# Mutating a nanobody against a Brevibacterium DUF4258 protein

A tyrosine in the short turn between a helix and a strand marks this site on the DUF4258 domain-containing protein from Brevibacterium. The binder is a nanobody, numbered sequentially along its chain rather than by an antibody scheme. All structures and outcomes here are computed, not measured.

Target sequence: MQLNITKHARDRFVDRGVTDEDVENAMLHYHTTYPTPKPSVCFEGPGLNGDTLRIWCPPDEAGPEEFTIKSVAWKGVD

Starting nanobody: QVQLVETGGGLVQAGGSLRLSCAASGRTLRNYDMAWFRQAPGTEREFVALINVFGGTQYADSVKGRFVISRDNDKNMAYLQMNSLKSEDTAIYYCGAHYPGGPFDGGKPESYDYWGQGTQVTVSS

Computed backbone of the complex, before any changes:
């Protein structure tokens, strides 16, 4: 699996203290998924510290080799 | 709608190998978590293996090190490579697919939205 992380998503990583390793762990171990209104799919899984990370991907971007990440946010943090 | 069809089952001697295939039609599998379950006569459907949309895998303790789940999204297929087969692996094997939405527990058959018809695996001693 390869992750395509846009500049906007990278800015969110920095702003929200999210590492590539947090995202990779959450994607390999997610416990919740759901569609969202923009259309996207949200994946919720654990970051390296065990906190739940939310990861939004485009609904059509589930290609065999690459995923695009539109945004990330820790669950429960303003 | 997703239709799933399992193939590759059959009779095999203990210690042998089989590769099960799950062909999907109607929708691409790339957005689905895929799993294999099995059911022996008189038992409940038992989790064997799953592969999520990002390639993360989980296995039942009874098959770890012997079975390998994989997927090929270009061919719209999921696979279960079964090695070092034992008589207790005899069962009907079912392929299941889960579309992301709501709480997900991959070890529970209730999490899966679509099922194939099953393919029989018989391991002789």
């Amino acid at each position: 699996m390869q992750l395509n992380i846009t500049k906007h998503a990278r800015d969110r990583f920095v702003d929200r203290g999210v590492t590539d390793e947090d995202v990779e762990n959450a994607m390999l171990h997610y416990h919740t998924t759901y569609p969202t209104p923009k259309p996207s799919v949200c994946f919720e899984g654990p970051g390296l510290n065990g906190d739940t990370l939310r990861i939004w991907c485009p609904p059509d971007e589930a290609g065999p080799e690459e995923f695009t990440i539109k945004s990330v946010a820790w669950k429960g943090v303003d | 709608q997703v239709q799933l069809v399992e193939t590759g089952g059959g009779l095999v001697q203990a210690g042998g190998s089989l590769r099960l295939s799950c062909a999907a039609s109607g929708r691409t599998l790339r957005n689905y978590d895929m799993a294999w379950f099995r059911q022996a006569p008189g038992t409940e459907r038992e989790f064997v293996a799953l592969i999520n949309v990002f390639g993360g895998t989980q296995y039942a303790d009874s098959v770890k090190g012997r079975f390998v789940i994989s997927r090929d999204n270009d061919k719209n297929m999921a696979y279960l490579q079964m090695n070092s087969l034992k008589s207790e692996d005899t069962a009907i094997y079912y392929c299941g697919a889960h579309y992301p939405g709501g709480p997900f527990d991959g070890g529970k058959p209730e999490s899966y939205d679509y099922w194939g018809q099953g393919t029989q695996v018989t391991v002789s001693s």

The tyrosine is the target's Y30, initially contacted by the binder's D33 in CDR1 and N52, V53 and F54 in CDR2. Each mutant is built on, and compared with, the best design so far, called the template. Mutations are always in the binder.

## G56->W/P100->D/G102->L

G56 in CDR2 grazes the target's L28. In CDR3, P100 packs on target T33, and G102 brushes T33 and Y34. Do these mutations push predicted affinity up or down?

Result: Down. The mutant has no reliable pose. Bulk in place of glycine or a charge at position 100 could be responsible.

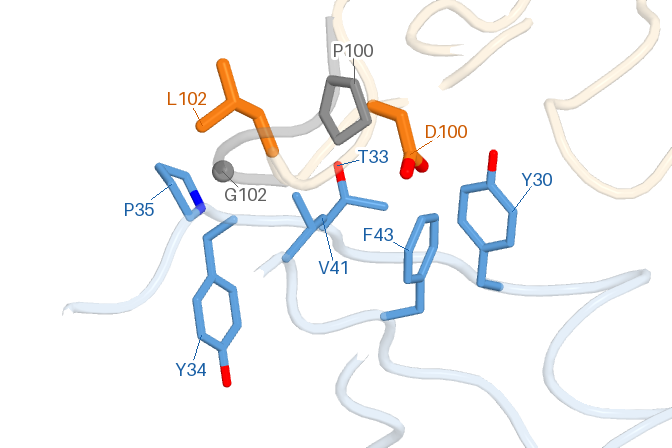
P100->D and G102->L on the template's pose near target Y30, T33, Y34 and F43, with old side chains gray, new ones orange and target residues blue. Only one of the repeated predictions is pictured each time, with dashes for its possible hydrogen bonds; a bond that most other predictions lack is treated as absent in the text.

## N52->W/G101->V

N52 hydrogen-bonds to the backbone of target M27 and L28 and packs on Y30. The backbone of G101 bonds to target T33. Is this pair expected to enhance or reduce affinity?

Result: Expected to reduce it. No convincing complex emerges. Tryptophan probably cannot reproduce the small amide's bonds, though valine may also strain CDR3.

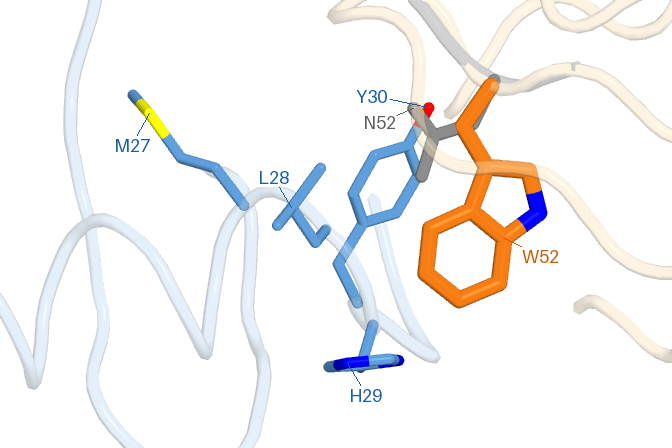
N52->W laid onto the template's pose beside target M27, L28, H29 and Y30.

## F104->S

F104 in CDR3 only skims the target's Y30 and H31. Would serine be predicted to mature affinity?

Result: No, predicted affinity stays about flat. S104 hydrogen-bonds to target T33, while the binder's F54 loses target M1. The ring seems to contribute little in this template.

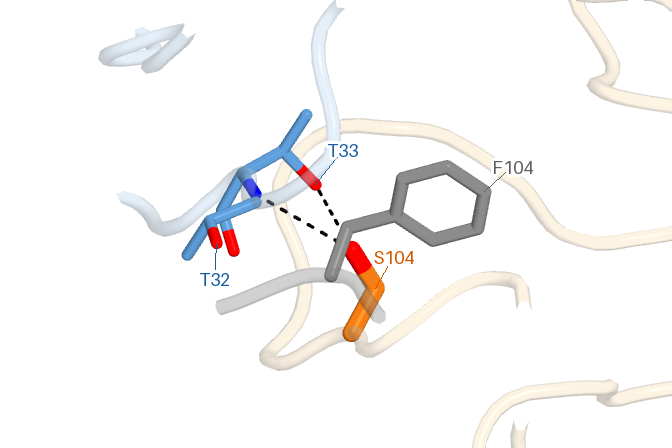
F104->S near target T32 and T33, with the old binder laid onto the new pose.

## P100->I

P100 rests against the target's T33. Does isoleucine move modelled affinity up or down?

Result: Up, and this mutant becomes the template. I100 packs on target A62. Replacing proline may free CDR3 to settle against the strand while keeping a nonpolar side chain at the interface.

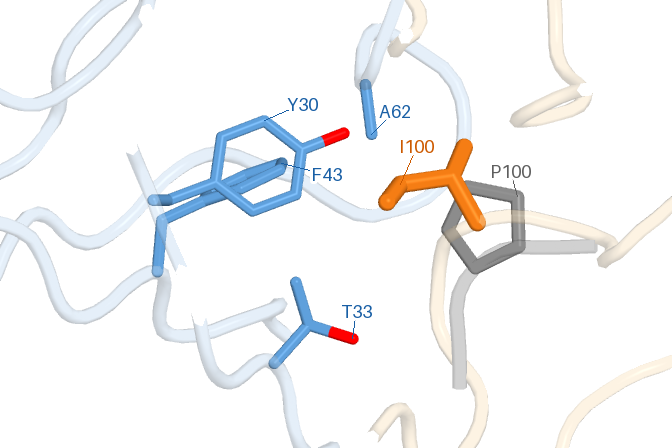
P100->I among target Y30, T33, F43 and A62, with the old binder laid onto the new pose.

## G56->M/I100->L/G102->L

G56 lightly touches target L28, I100 packs on A62, and the backbone of G102 now bonds to T33. Is this set expected to strengthen or weaken binding?

Result: Expected to weaken it greatly. The pose is uncertain. Leucine is chemically close to isoleucine, so the lost glycines are the likelier, though unproven, cause.

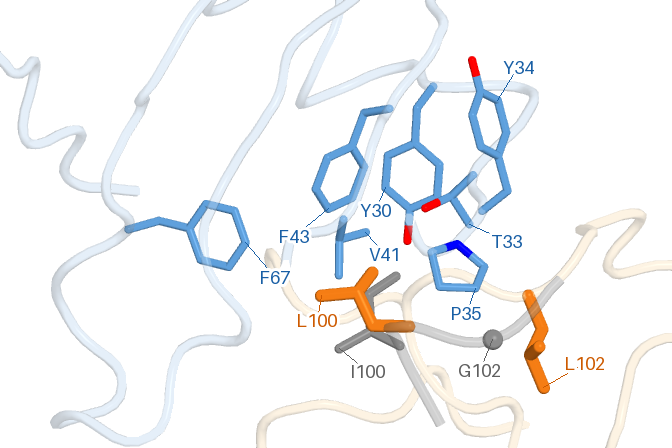
I100->L and G102->L near target T33, Y34, P35 and F43.

## I100->W

I100 lies against the target's A62. Would tryptophan count as affinity-maturing in the prediction?

Result: No, predicted affinity is roughly unchanged, and isoleucine stays. W100 packs on target F43 and F67. The binder's V53 and F54 gain target P64, and its P103 gains P35. There is apparently room for a large ring, but the added contacts bring no clear benefit.

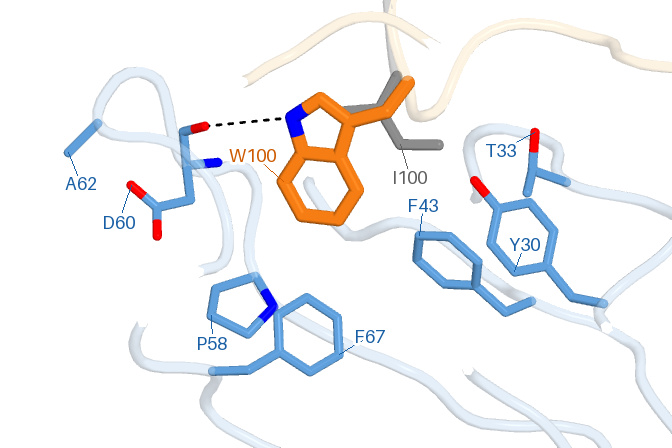
I100->W near target Y30, F43, A62 and F67.

## N52->L

N52 bonds to the target's backbone at M27 and L28, the end of the helix, and packs on Y30. Which way does leucine shift predicted affinity?

Result: Down. L52 packs on target H29 and Y30, but the hydrogen bonds are gone. Helix ends expose carbonyl oxygens, which an amide can satisfy and a hydrocarbon of similar size cannot. That probably explains the loss.

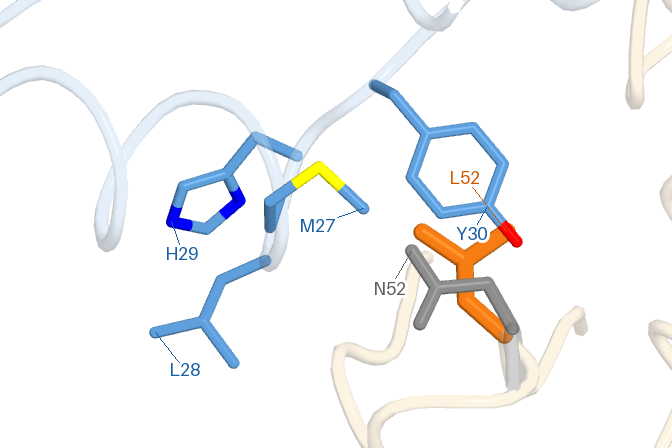
N52->L beside target M27, L28, H29 and Y30.

## V53->I/G56->S/F104->V

V53 packs on target G63 and G56 grazes L28. F104 now packs on target Y30 and T33 and shares a backbone hydrogen bond with T33. Is this trio expected to enhance or reduce affinity?

Result: Expected to reduce it sharply. No dependable pose is found. The ring of F104 may matter more now that it is engaged, but either CDR2 mutation could also be at fault.

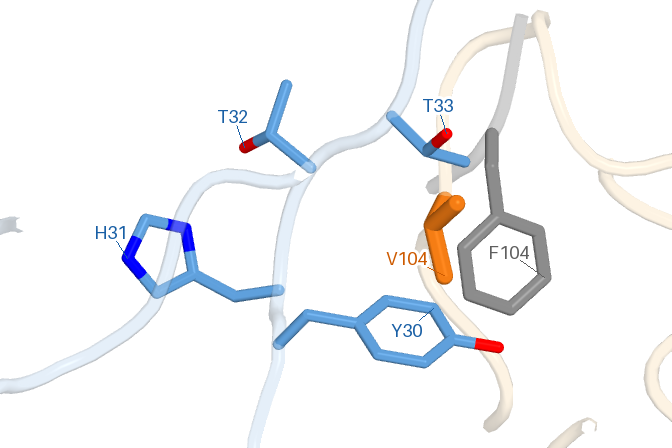
F104->V beside target Y30, H31, T32 and T33.

## F54->L/P103->Q

F54 nestles among the target's M1, M27, Y30, F43 and F67, while P103 in CDR3 just reaches T33. Are these mutations predicted to mature affinity?

Result: No, they erode predicted affinity. The complex cannot be placed with confidence. Leucine may underfill the hydrophobic patch, and losing proline may loosen CDR3.

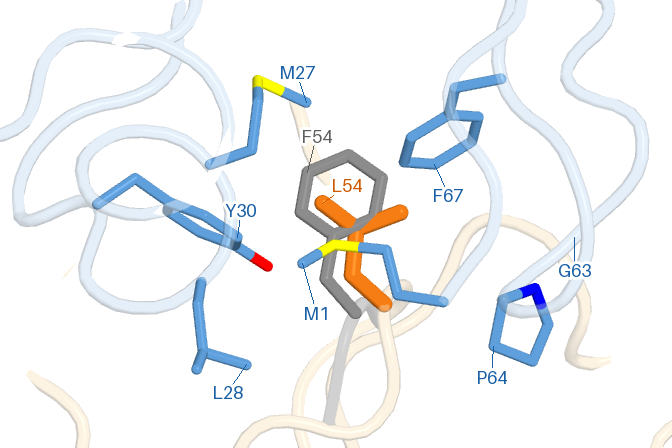
F54->L among target M1, M27, Y30, P64 and F67.

## D105->T/G106->E

In CDR3, D105 brushes the target's H31 and G106 has no lasting contact. Does this pair send computed affinity up or down?

Result: Up, and both mutations enter the template. T105 remains peripheral, while E106 packs on target H31 and forms a backbone-to-backbone hydrogen bond with it. The binder's F104 also gains packing on H31 and a further backbone bond to T33. Closer pairing with the strand likely helps, though neither mutation is tested alone.

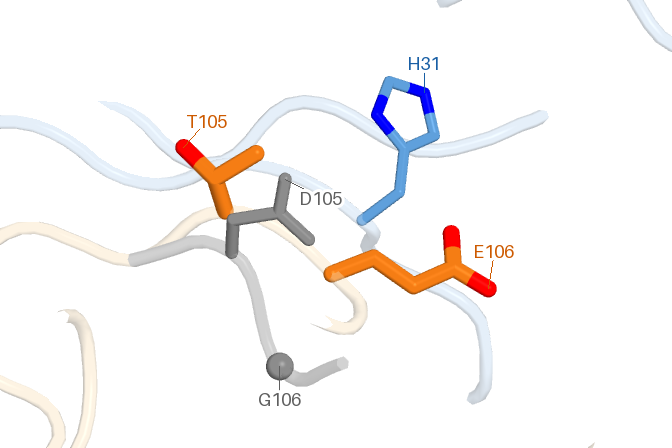
D105->T and G106->E beside target H31.

## R30->S/Q58->N/K108->E

The binder's R30 in CDR1 forms a salt bridge with target E65. Q58 in CDR2 skims target H29 and Y30, and K108 in CDR3 has no steady partner. Is this combination expected to raise or lower affinity?

Result: Expected to raise it greatly, and the mutant becomes the template. N58 packs on target H29 and hydrogen-bonds to its side chain and to the backbone of H29 and Y30. S30 merely grazes target P64, and E108 makes no steady contact.

Elsewhere, the binder's T57 gains a backbone bond to target H29, its N31 packs on P64 and its F54 on G63, while F104 gives up its extra bond to T33. The shorter amide and smaller CDR1 side chain may allow a closer fit, but this mutant cannot apportion the credit.

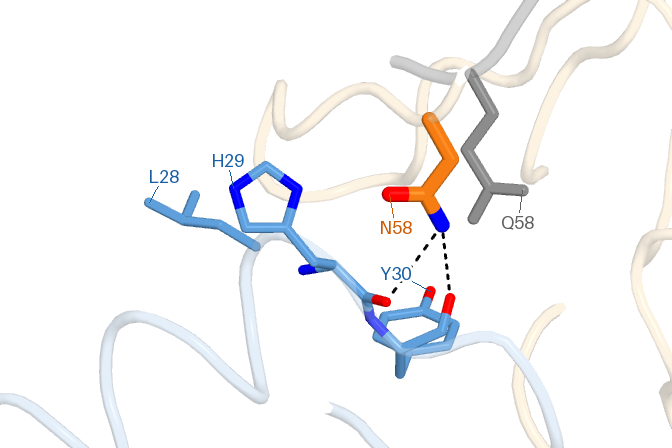
Q58->N beside target L28, H29 and Y30.

## N31->W/G56->V/F104->N

The binder's N31 packs on target P64, and G56 grazes L28. F104 lies across target Y30, H31 and T33, backbone-bonded to the last. Would these mutations be predicted to mature affinity?

Result: No, predicted affinity erodes badly. There is no trustworthy pose. Crowding at binder position 31 or 56 and loss of the aromatic ring are all plausible causes.

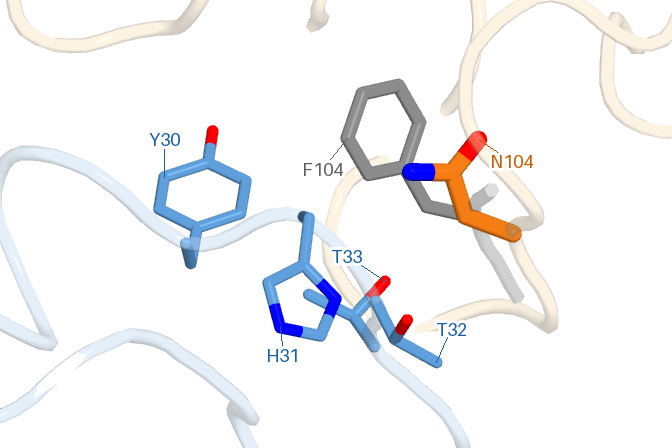
F104->N beside target Y30, H31, T32 and T33.

## F54->Y/I100->V/P103->L

F54 touches the target's M1, M27, Y30, G63, P64 and F67. I100 now packs on target F43, and P103 on P35. Does modelled affinity go up or down?

Result: Down. Y54 bonds to the backbone of target G63 but loses F67. V100 keeps target F43, and L103 packs on Y34 instead of P35. The binder's N31 and V53 lose target P64, and F104 loses Y30. The new hydrogen bond seems not to repay the looser packing, whichever mutation causes it.

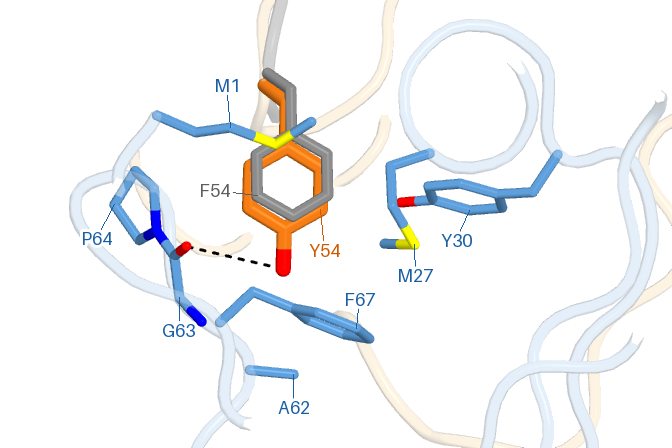
F54->Y among target M27, Y30, G63, P64 and F67.

## S30->D/D33->G/V53->A

The binder's S30 brushes target P64, and V53 packs on it. The binder's D33 hydrogen-bonds to target Y30 and packs against it. Is this set expected to enhance or reduce affinity?

Result: Expected to reduce it by a wide margin. G33 loses the tyrosine, and D30 and A53 only graze target P64. F104 regains its extra bond to target T33. Stripping away the tyrosine's polar partner and thinning the packing on P64 probably outweigh that gain.

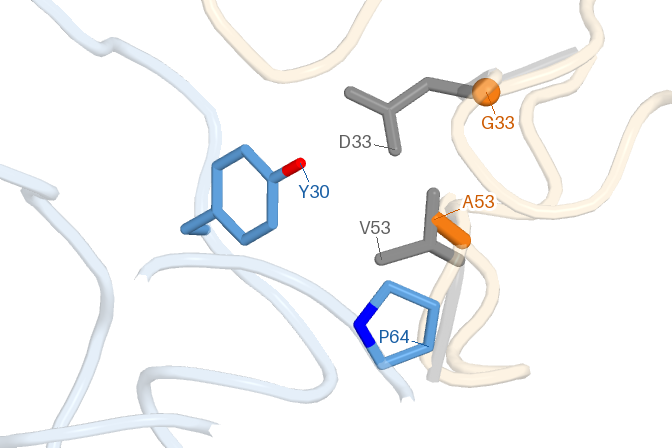
D33->G and V53->A near target Y30 and P64.

## G56->L/P103->Q/F104->S

G56 sits lightly by target L28, P103 packs on P35, and F104 covers Y30, H31 and T33 with a backbone bond to T33. Would this mutant be predicted to mature affinity?

Result: No, predicted affinity falls steeply. The pose is unresolved. F104->S was neutral when the ring made little contact, so it may cost more now, or the other mutations may account for the drop.

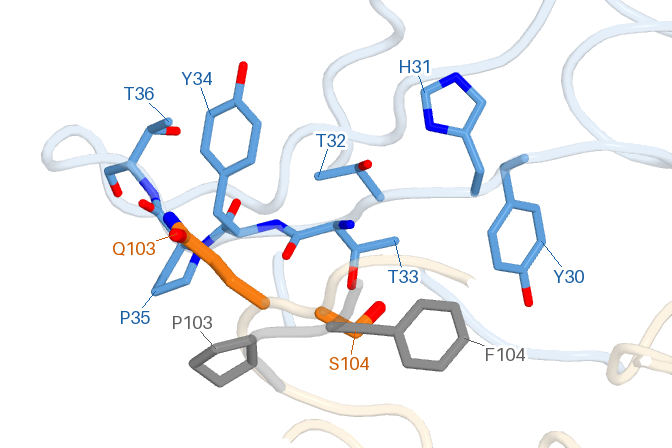
P103->Q and F104->S laid onto the template's pose along target Y30, H31, T33 and P35.

## G56->H/G101->P

G56 grazes the target's L28, and G101 just reaches its V41. Do these mutations push predicted affinity up or down?

Result: Far down. Again no credible pose appears. Glycine can turn tightly and fit where side chains cannot, which may matter even where contacts are slight.

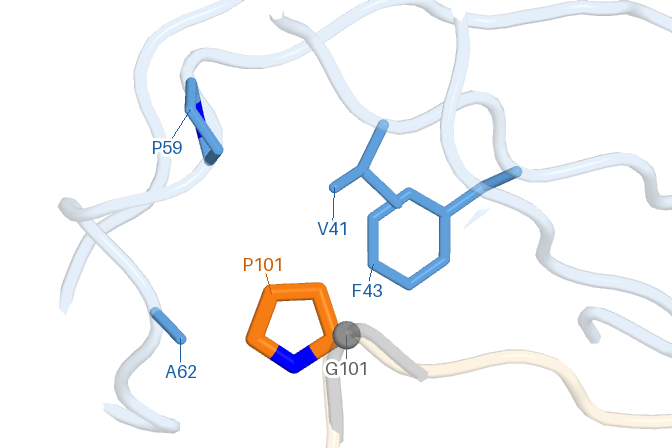
G101->P near target V41, F43, P59 and A62.

## S30->R

The binder's S30 barely meets target P64. Is restoring the original arginine expected to enhance or reduce affinity?

Result: Expected to reduce it greatly. R30 finds no steady partner, so the earlier salt bridge does not return, and the binder's N31 and V53 lose target P64. The long side chain may keep CDR1 from settling against that loop. This lone reversal suggests that serine contributes to the earlier gain.

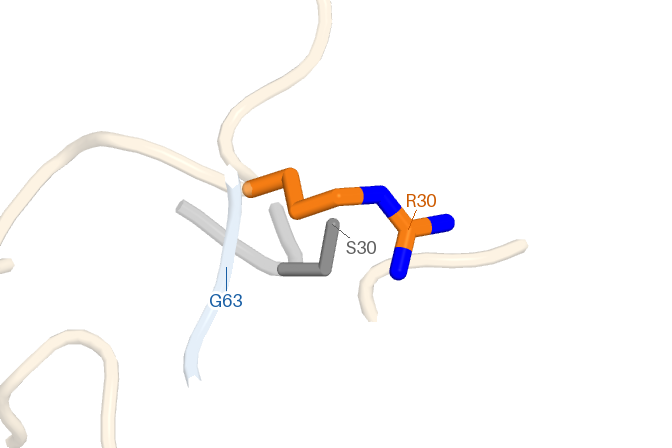
S30->R near target G63.

## What the target wants from a binder

The best design carries R30->S/Q58->N/P100->I/D105->T/G106->E/K108->E. It has a confidently modelled interface and is predicted to bind far better than the start.

Final nanobody: QVQLVETGGGLVQAGGSLRLSCAASGRTLSNYDMAWFRQAPGTEREFVALINVFGGTNYADSVKGRFVISRDNDKNMAYLQMNSLKSEDTAIYYCGAHYIGGPFTEGEPESYDYWGQGTQVTVSS

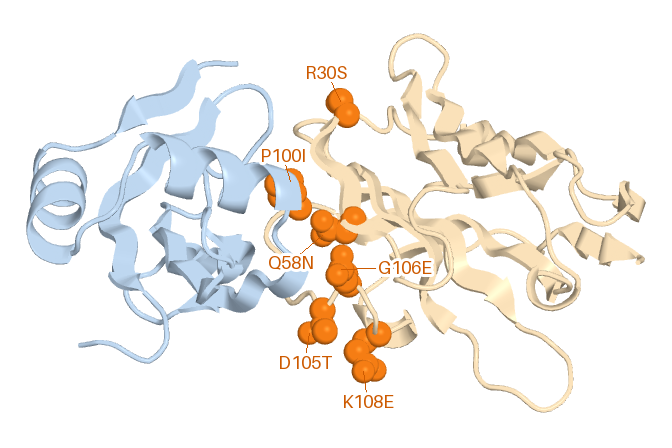
The final complex, with the target pale blue, the binder pale orange and side chains that differ from the start as orange spheres.

Around the target's Y30, the predictions favor short polar side chains: binder D33 bonding to the tyrosine, N52 to the backbone of M27 and L28, and N58 to H29 and the adjoining backbone. Beside them, binder F54 fills a hydrophobic patch, V53 meets target P64 and I100 meets target F43. Tryptophan at position 100 is tolerated without gain.

Along the target's strand, the favored CDR3 forms backbone hydrogen bonds through G102, F104 and E106, with the F104 ring across target Y30, H31 and T33, and P103 on target P35.

The predictions disfavor arginine in place of serine at binder position 30, and leucine at 52. Every mutant replacing the binder's F54, G56, G101, G102 or P103 also fares worse. Those replacements always come with other mutations, so keeping these residues is a precaution rather than a demonstrated requirement.